The binder, a 124-residue nanobody, covered a surface of a DUF1491 family protein from Ahrensia made up of the target's N-terminus and the helix following it, an acidic loop, and the C-terminal segment. All structures were modelled, and every effect reported here was computed from the predicted interface rather than measured.

Target sequence: MARLASSIVVAAITRMASLHNGAAYIRRRGTEGAGAIFITLYDAETRSYALYEPVPQSIASDEEIDRDSRAFSLLEEGKTDMDLNDRFTREERFDPDFWVVDIEGVSAEILKETILIV

Starting nanobody sequence: QVKLEESGGGLVQAGGSLRLSCAASERTLNKRTVAWFRQAPGAEREFVAVIFFNLELTYYADSVKGRFTISRDNAKVTVYLQMNNLKREDTAVYFCAVLPGLKLSSSRPEKNYWGQGTQVTVSS

Backbone model:
Amino acid sequence: MARLASSIVVAAITRMASLHNGAAYIRRRGTEGAGAIFITLYDAETRSYALYEPVPQSIASDEEIDRDSRAFSLLEEGKTDMDLNDRFTREERFDPDFWVVDIEGVSAEILKETILIV
Amino acid sequence: QVKLEESGGGLVQAGGSLRLSCAASERTLNKRTVAWFRQAPGAEREFVAVIFFNLELTYYADSVKGRFTISRDNAKVTVYLQMNNLKREDTAVYFCAVLPGLKLSSSRPEKNYWGQGTQVTVSS
Repeated sequence: MARLASSIVVAAITRMASLHNGAAYIRRRGTEGAGAIFITLYDAETRSYALYEPVPQSIASDEEIDRDSRAFSLLEEGKTDMDLNDRFTREERFDPDFWVVDIEGVSAEILKETILIV
Repeated sequence: QVKLEESGGGLVQAGGSLRLSCAASERTLNKRTVAWFRQAPGAEREFVAVIFFNLELTYYADSVKGRFTISRDNAKVTVYLQMNNLKREDTAVYFCAVLPGLKLSSSRPEKNYWGQGTQVTVSS
């Protein structure tokens, strides 16, 4: 199976944020190849975060499966930094290999146009 | 349906160079994430290099870093893989692929599309 390593996808997300005059940083470094990727988006108006989680490839496709796709879905909104830290602490108990990328200065609309959100 | 065609492979002595090309017959590659993979006989297909759409961002497998360069032409209709200082372990069939990396144009992810491959053989 041929797909991009998670570290490469995270780097591309970081570059996307920079190109839209925003910023991104790695809150948590995961496994280079296959680590799950979580994305947070800061909303300066509400002073809170939205959390996007990875979606299994089989949910979104009406075809046999594009196993090389990375899809995300909005899990929660209106989260504080403490809420996010608690959530990722719980996630670590089940999957210690995940990445967390924080994005600011990029609108939800731009994010939805640049990554696959289902 | 996207049809990819690789070209530029052949037989070359170790230390030599080759330039591979990847072109699409039905779509331009200027708005696509394009990657090169290779497969030696009896081995799994392995990542070589990727160039992301509109980011001018490239990444390479460690085994080829510093020797291979992925690029696009000015019209962004062709993606190239320049291979320098070739070694015997670089012998493989090389495939280009359009990958569903970042979604940039539609609400649906694009399927992976592969070419037929081009053989690169590095002799000692």

Residues were numbered sequentially along each chain, not by an antibody scheme. All mutations were in the nanobody, and each variant was built on and compared with the baseline, the best design up to that point. The starting design could not be placed reliably on the target.

## Variant 1

The predicted interaction between the target and the F52Y, L99F, E110G variant benefited. A defined complex emerged, with Tyr52 in CDR2 resting against Ile8 and Ala12 of the target helix, and Phe99 in CDR3 against target Arg3 and Leu4. The backbone of Gly110, also in CDR3, formed hydrogen bonds with the backbone of target Asp66 and with Ser69. Removing a glutamate may have eased the approach to this acidic loop, although the mutations were not tested separately. All three were carried forward.

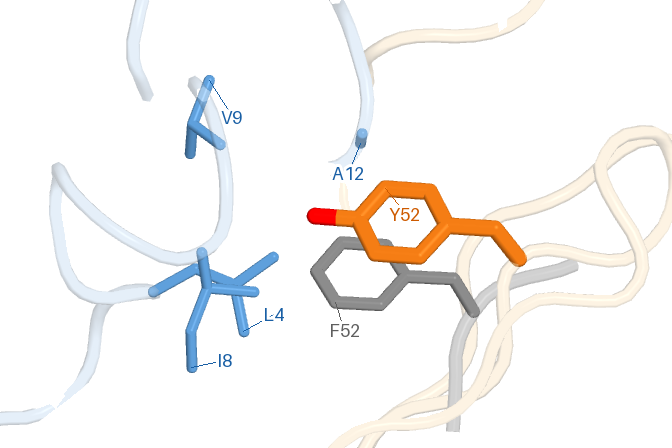
F52Y near target Leu4, Ile8, Val9 and Ala12, with the old side chain in gray, the new one in orange and target residues in blue. Each close-up shows one of several predicted models, with close polar atoms joined by dashes; the text counts only contacts that most of the models share.

## Variant 2

With L55S, Y59R and P109S, the modelled association deteriorated sharply, and no reliable placement remained. In the baseline, Leu55 in CDR2 had lain against target Ala12, Met16 and Leu19, with a backbone hydrogen bond to Arg15. Nearby Tyr59 had covered target Ile8 and Ala11, while Pro109 in CDR3 had only grazed target Leu116. Putting polar or charged groups in place of two nonpolar contacts with the helix was a plausible cause. The baseline was retained.

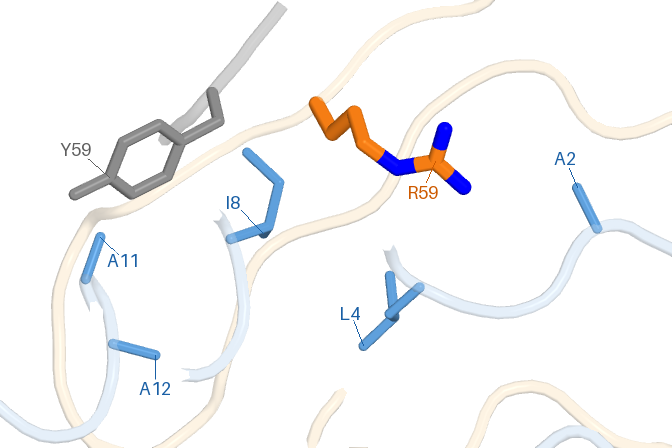
Y59R shown with target Leu4, Ile8, Ala11 and Ala12.

## Variant 3

Against the target, L55T, L102Y and R108H made for a far worse predicted binder, again without a defined complex. Threonine was shorter and more polar than the leucine it replaced at the helix. In CDR3, Leu102 had made slight contact with target Thr114, and Arg108 had formed a salt bridge with target Glu64 that a mostly neutral histidine would be unlikely to maintain. Any of these changes could have contributed, and none was kept.

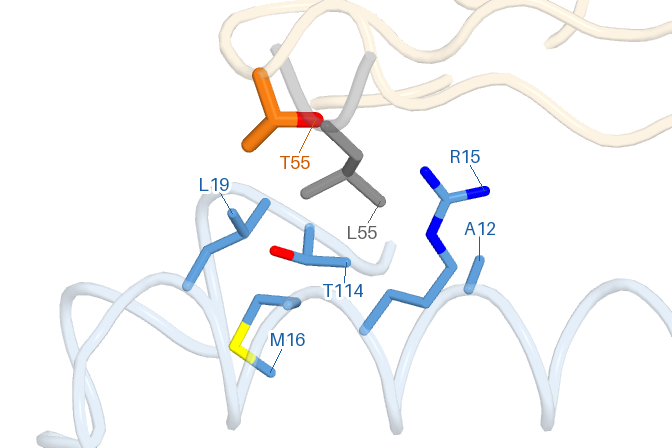
L55T shown with target Ala12, Arg15, Met16 and Leu19.

## Variant 4

L55G was evaluated alone, and this nanobody was predicted to bind far more weakly than the baseline. Removing this one side chain was enough to leave the complex undefined. Glycine could in principle still form the backbone hydrogen bond to target Arg15, so the likelier cause was the lost hydrophobic cover over Ala12, Met16 and Leu19, perhaps together with a more flexible CDR2. Leu55 stayed.

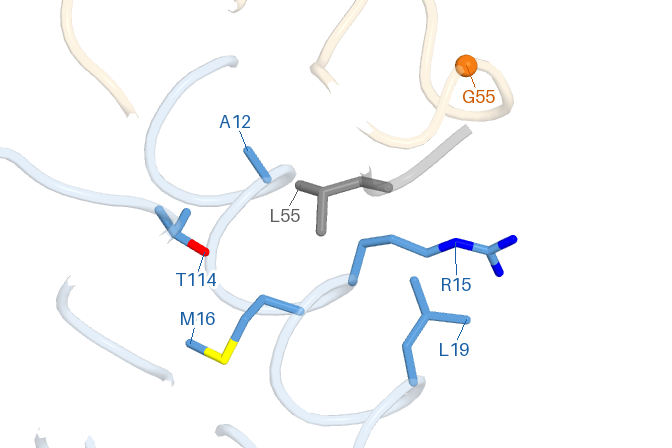
L55G laid onto the baseline pose, beside target Ala12, Arg15, Met16 and Leu19.

## Variant 5

Binding was modelled for L57F, which helped. Leu57 in CDR2 had contacted target Ala12 and Arg15, and phenylalanine kept both while reaching Ala11. Small alanine side chains leave a flat patch on a helix, which a broad ring could plausibly cover better. The gain came even though Tyr52 lost its contact with target Ile8 and Tyr59 lost its contact with Ala11. Phe57 joined the baseline.

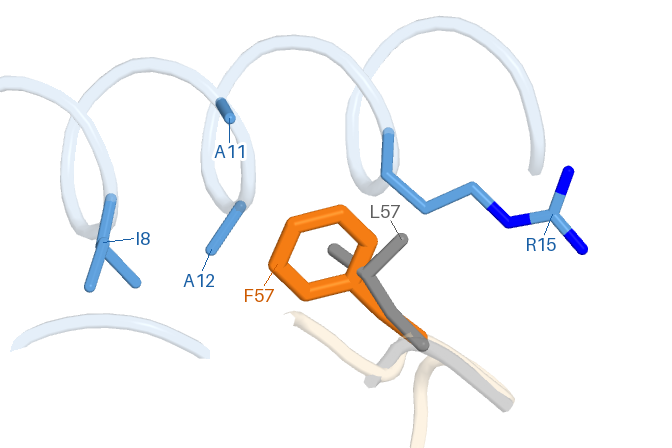
L57F shown with target Ile8, Ala11, Ala12 and Arg15.

## Variant 6

The computed interaction between the target and the T33V, N112T variant improved. Val33 in CDR1 brushed target Leu4, just as threonine had. Thr112 in CDR3 kept the backbone hydrogen bond to target Asp66 but lacked the asparagine's hydrogen bond to Ser69. These contacts did not explain the gain. Both mutations were adopted.

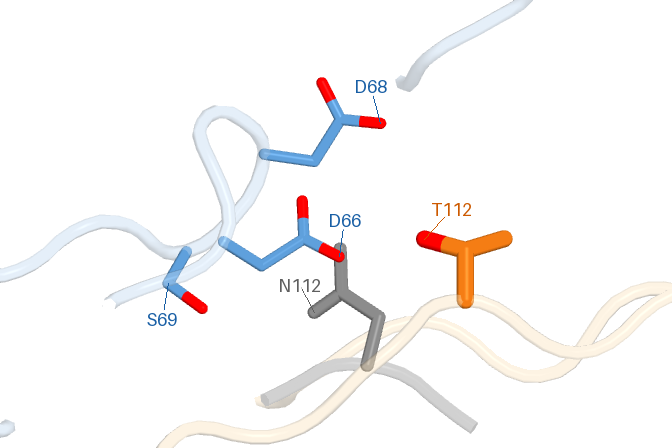
N112T shown with target Asp66, Asp68 and Ser69.

## Variant 7

With L55D, P109L and T112Y, the predicted association became much poorer, and the nanobody lost its defined position. Aspartate introduced a charge where Leu55 had covered target Ala12 and Met16. Pro109 had made no persistent contact, and Thr112 had bonded to target Asp66 through its backbone. The earlier L55G result made position 55 the leading suspect, although the bulkier CDR3 residues may also have interfered. The variant was discarded.

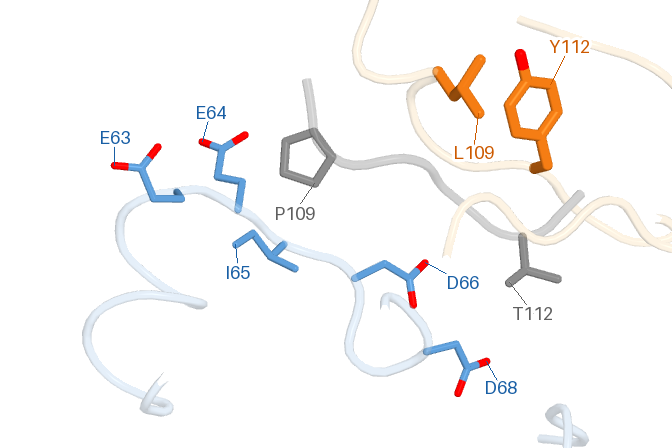
T112Y and P109L laid onto the baseline pose, beside target Glu63, Glu64, Ile65, Asp66 and Asp68.

## Variant 8

Against the target, L55D, K103A and T112H made for a much weaker binder in the prediction. A complex was obtained, but Asp55 made no lasting contact, losing both the packing and the hydrogen bond that leucine had made with the helix. Position 103 in CDR3 had no stable contact as either lysine or alanine. His112 lay against target Asp68, and the backbone bond to Asp66 was gone. The result again suggested a need for leucine's hydrophobic bulk at position 55, and the baseline stood.

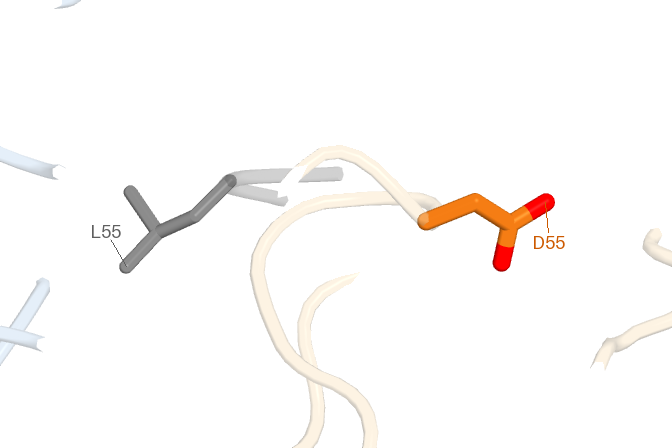
L55D with the baseline nanobody laid onto the new pose, where no target residue was close enough to be drawn.

## Variant 9

V33I, N54S and Y59S were evaluated together, and this nanobody was expected to bind about as strongly as the baseline. Ile33 still grazed target Leu4 and now also Thr114. Ser54 in CDR2 kept the asparagine's marginal contact with target Leu19 and added one with Glu113. Ser59 still met target Ile8, suggesting that the tyrosine ring was dispensable in this setting. The mutations were not retained.

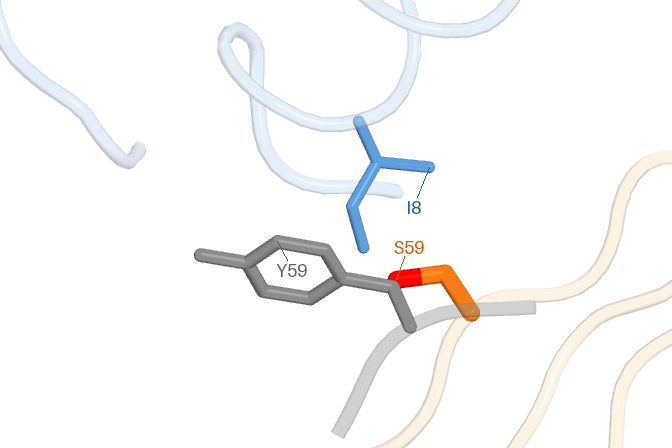
Y59S shown with target Ile8.

## Variant 10

Binding was computed for E56D with P109S, which neither clearly helped nor hurt. Glu56 in CDR2 had formed a salt bridge with target Arg15, which the shorter aspartate only just reached. Ser109 made light contacts with target Glu64, Ile65 and Asp66, where proline had made none, and Thr112 gained a hydrogen bond to target Asp68. Either the salt bridge mattered little or these gains offset its loss. The baseline was unchanged.

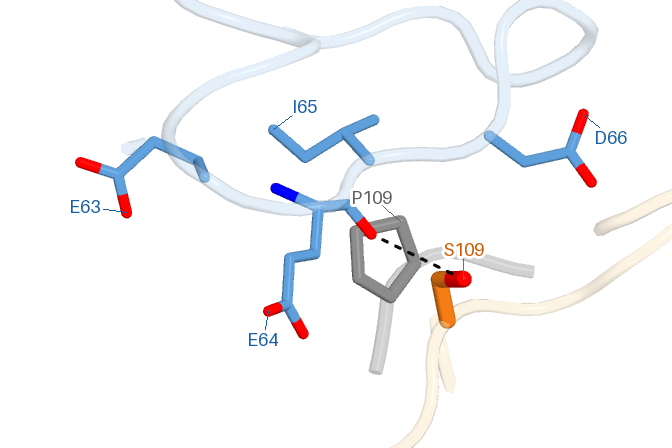
P109S shown with target Glu63, Glu64, Ile65 and Asp66.

## Variant 11

The predicted interaction between the target and the L55G, F57L, L104I variant suffered severely, leaving no dependable model of the complex. The CDR2 mutations removed the leucine over target Ala12 and Met16 and the ring over Ala11, Ala12 and Arg15. Leu104 in CDR3 had made no consistent contact. Because L55G alone had caused a similar collapse, little could be concluded about the other two mutations. None was carried forward.

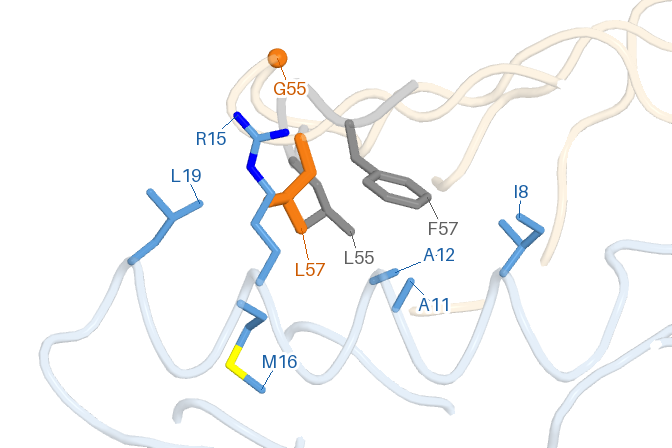
F57L and L55G shown with target Ala11, Ala12, Arg15, Met16 and Leu19.

## Variant 12

With N30S and P109S, the modelled association seemed to hold. Position 30 in CDR1 made no lasting contact before or after. Ser109 skimmed target Glu64 and Asp66, Arg108 gained a salt bridge with target Glu63, and Thr112 again bonded to target Asp68. As in variant 10, extra polar contacts along this loop brought no net gain, possibly because exposed groups were already well satisfied by water. The baseline was kept.

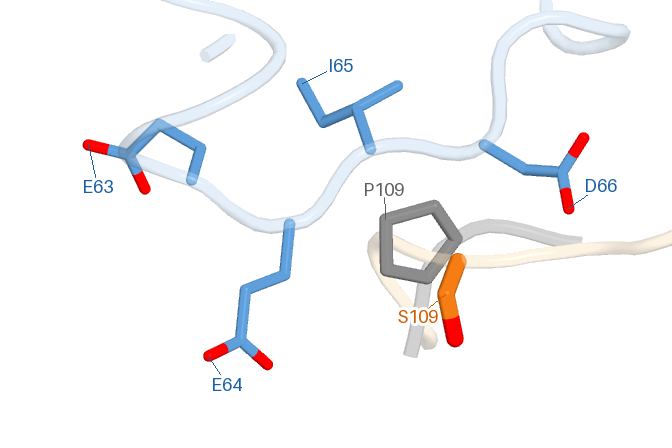
P109S beside the target loop residues Glu63, Glu64, Ile65 and Asp66.

## Variant 13

Against the target, Y52F, Y59F and F99Y made for an essentially unchanged predicted binder. Phe52 and Phe59 kept the tyrosines' contacts with target Ala12 and Ile8, respectively, suggesting that neither hydroxyl was needed. Tyr99 stayed against target Leu4, exchanged Arg3 for Asp68 and formed a hydrogen bond to the backbone of Ala2. Thr112 also gained a hydrogen bond to target Asp66. The two ring types appeared interchangeable here, and the mutations were not adopted.

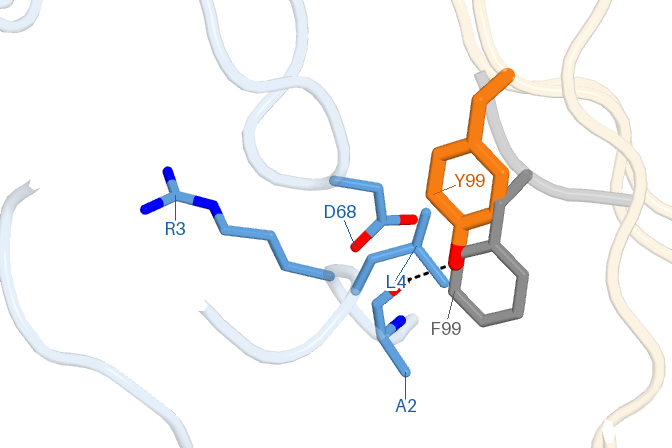
F99Y shown with target Ala2, Arg3, Leu4 and Asp68.

## Variant 14

N30S, R32E and L102F were evaluated together, and this nanobody was predicted to bind more strongly than the baseline. Neither CDR1 position had a persistent target contact before or after. Whereas Leu102 had only brushed target Thr114, Phe102 lay across Glu113, Thr114 and Ile115, and Leu104 gained contact with target Ile65. Fuller coverage of the C-terminal segment by the ring was the most direct explanation, though an indirect CDR1 effect could not be excluded. All three mutations entered the baseline.

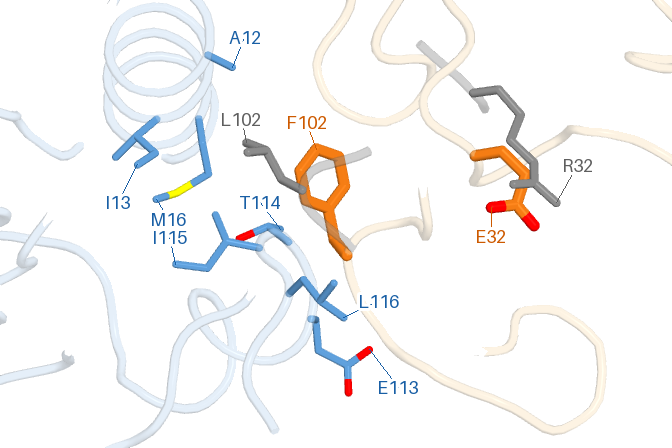
L102F and R32E, with target Met16, Glu113, Thr114, Ile115 and Leu116 among the residues drawn.

## Variant 15

Binding was modelled for A35V with G110D, which hurt it greatly. Val35 in CDR1 met target Leu4 more fully than alanine had, but Asp110 lost the glycine's hydrogen bonds to target Asp66 and Ser69, merely grazing Glu64, Asp66 and Leu116. Pro100 and Leu104 in CDR3 lost contact with target Leu116, and Leu104 also left Ile65. New contacts from Leu55 to target Leu19 and from Thr112 to target Asp66 did not compensate. An acidic side chain facing the acidic loop probably displaced CDR3, consistent with the undefined complex of the Glu110 starting design, but neither mutation was isolated. Both were rejected.

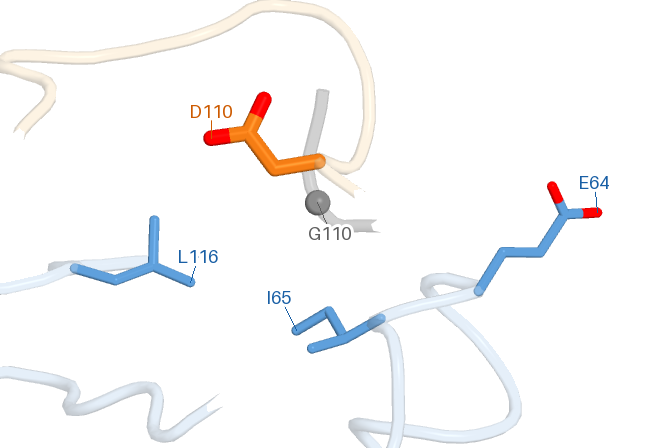
G110D shown with target Glu64, Ile65 and Leu116.

## The resulting design

Variant 14 was the best design overall, with a confidently modelled interface and far better predicted binding than the start. It carried N30S, R32E, T33V, F52Y, L57F, L99F, L102F, E110G and N112T.

Final nanobody sequence: QVKLEESGGGLVQAGGSLRLSCAASERTLSKEVVAWFRQAPGAEREFVAVIYFNLEFTYYADSVKGRFTISRDNAKVTVYLQMNNLKREDTAVYFCAVFPGFKLSSSRPGKTYWGQGTQVTVSS

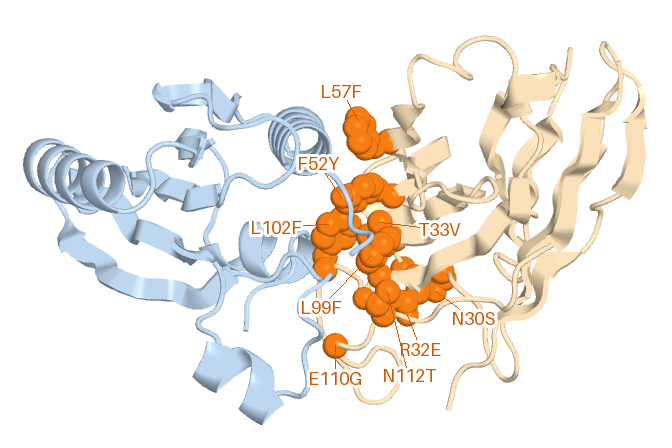
The whole final complex, with the target in pale blue, the nanobody in pale orange and side chains that differ from the start as orange spheres.

## What the predictions favored

On the target helix, the predictions favored hydrophobic cover from CDR2: leucine at position 55 over Ala12 and Met16, and phenylalanine at 57 over Ala11, Ala12 and Arg15. Either phenylalanine or tyrosine served at 52 and 99, near target Leu4, while position 59 also accepted serine. Framework Phe37, Phe47 and Trp114 covered the target's N-terminal region but were never varied.

In CDR3, the favored arrangement placed phenylalanine at 102 against target Glu113 to Ile115, with Pro100 and Leu104 against target Leu116. Glycine at 110 appeared to let the backbone bond closely to target Asp66 and Ser69. Salt bridges from Glu56 to target Arg15 and from Lys103 to target Glu113 were present, but neither was shown to be essential.

The predictions argued most strongly against small, polar or charged residues at position 55, since every variant that replaced this leucine fared far worse. They also suggested avoiding an acidic side chain at 110, and gave little reason to add further polar contacts along the target's acidic loop.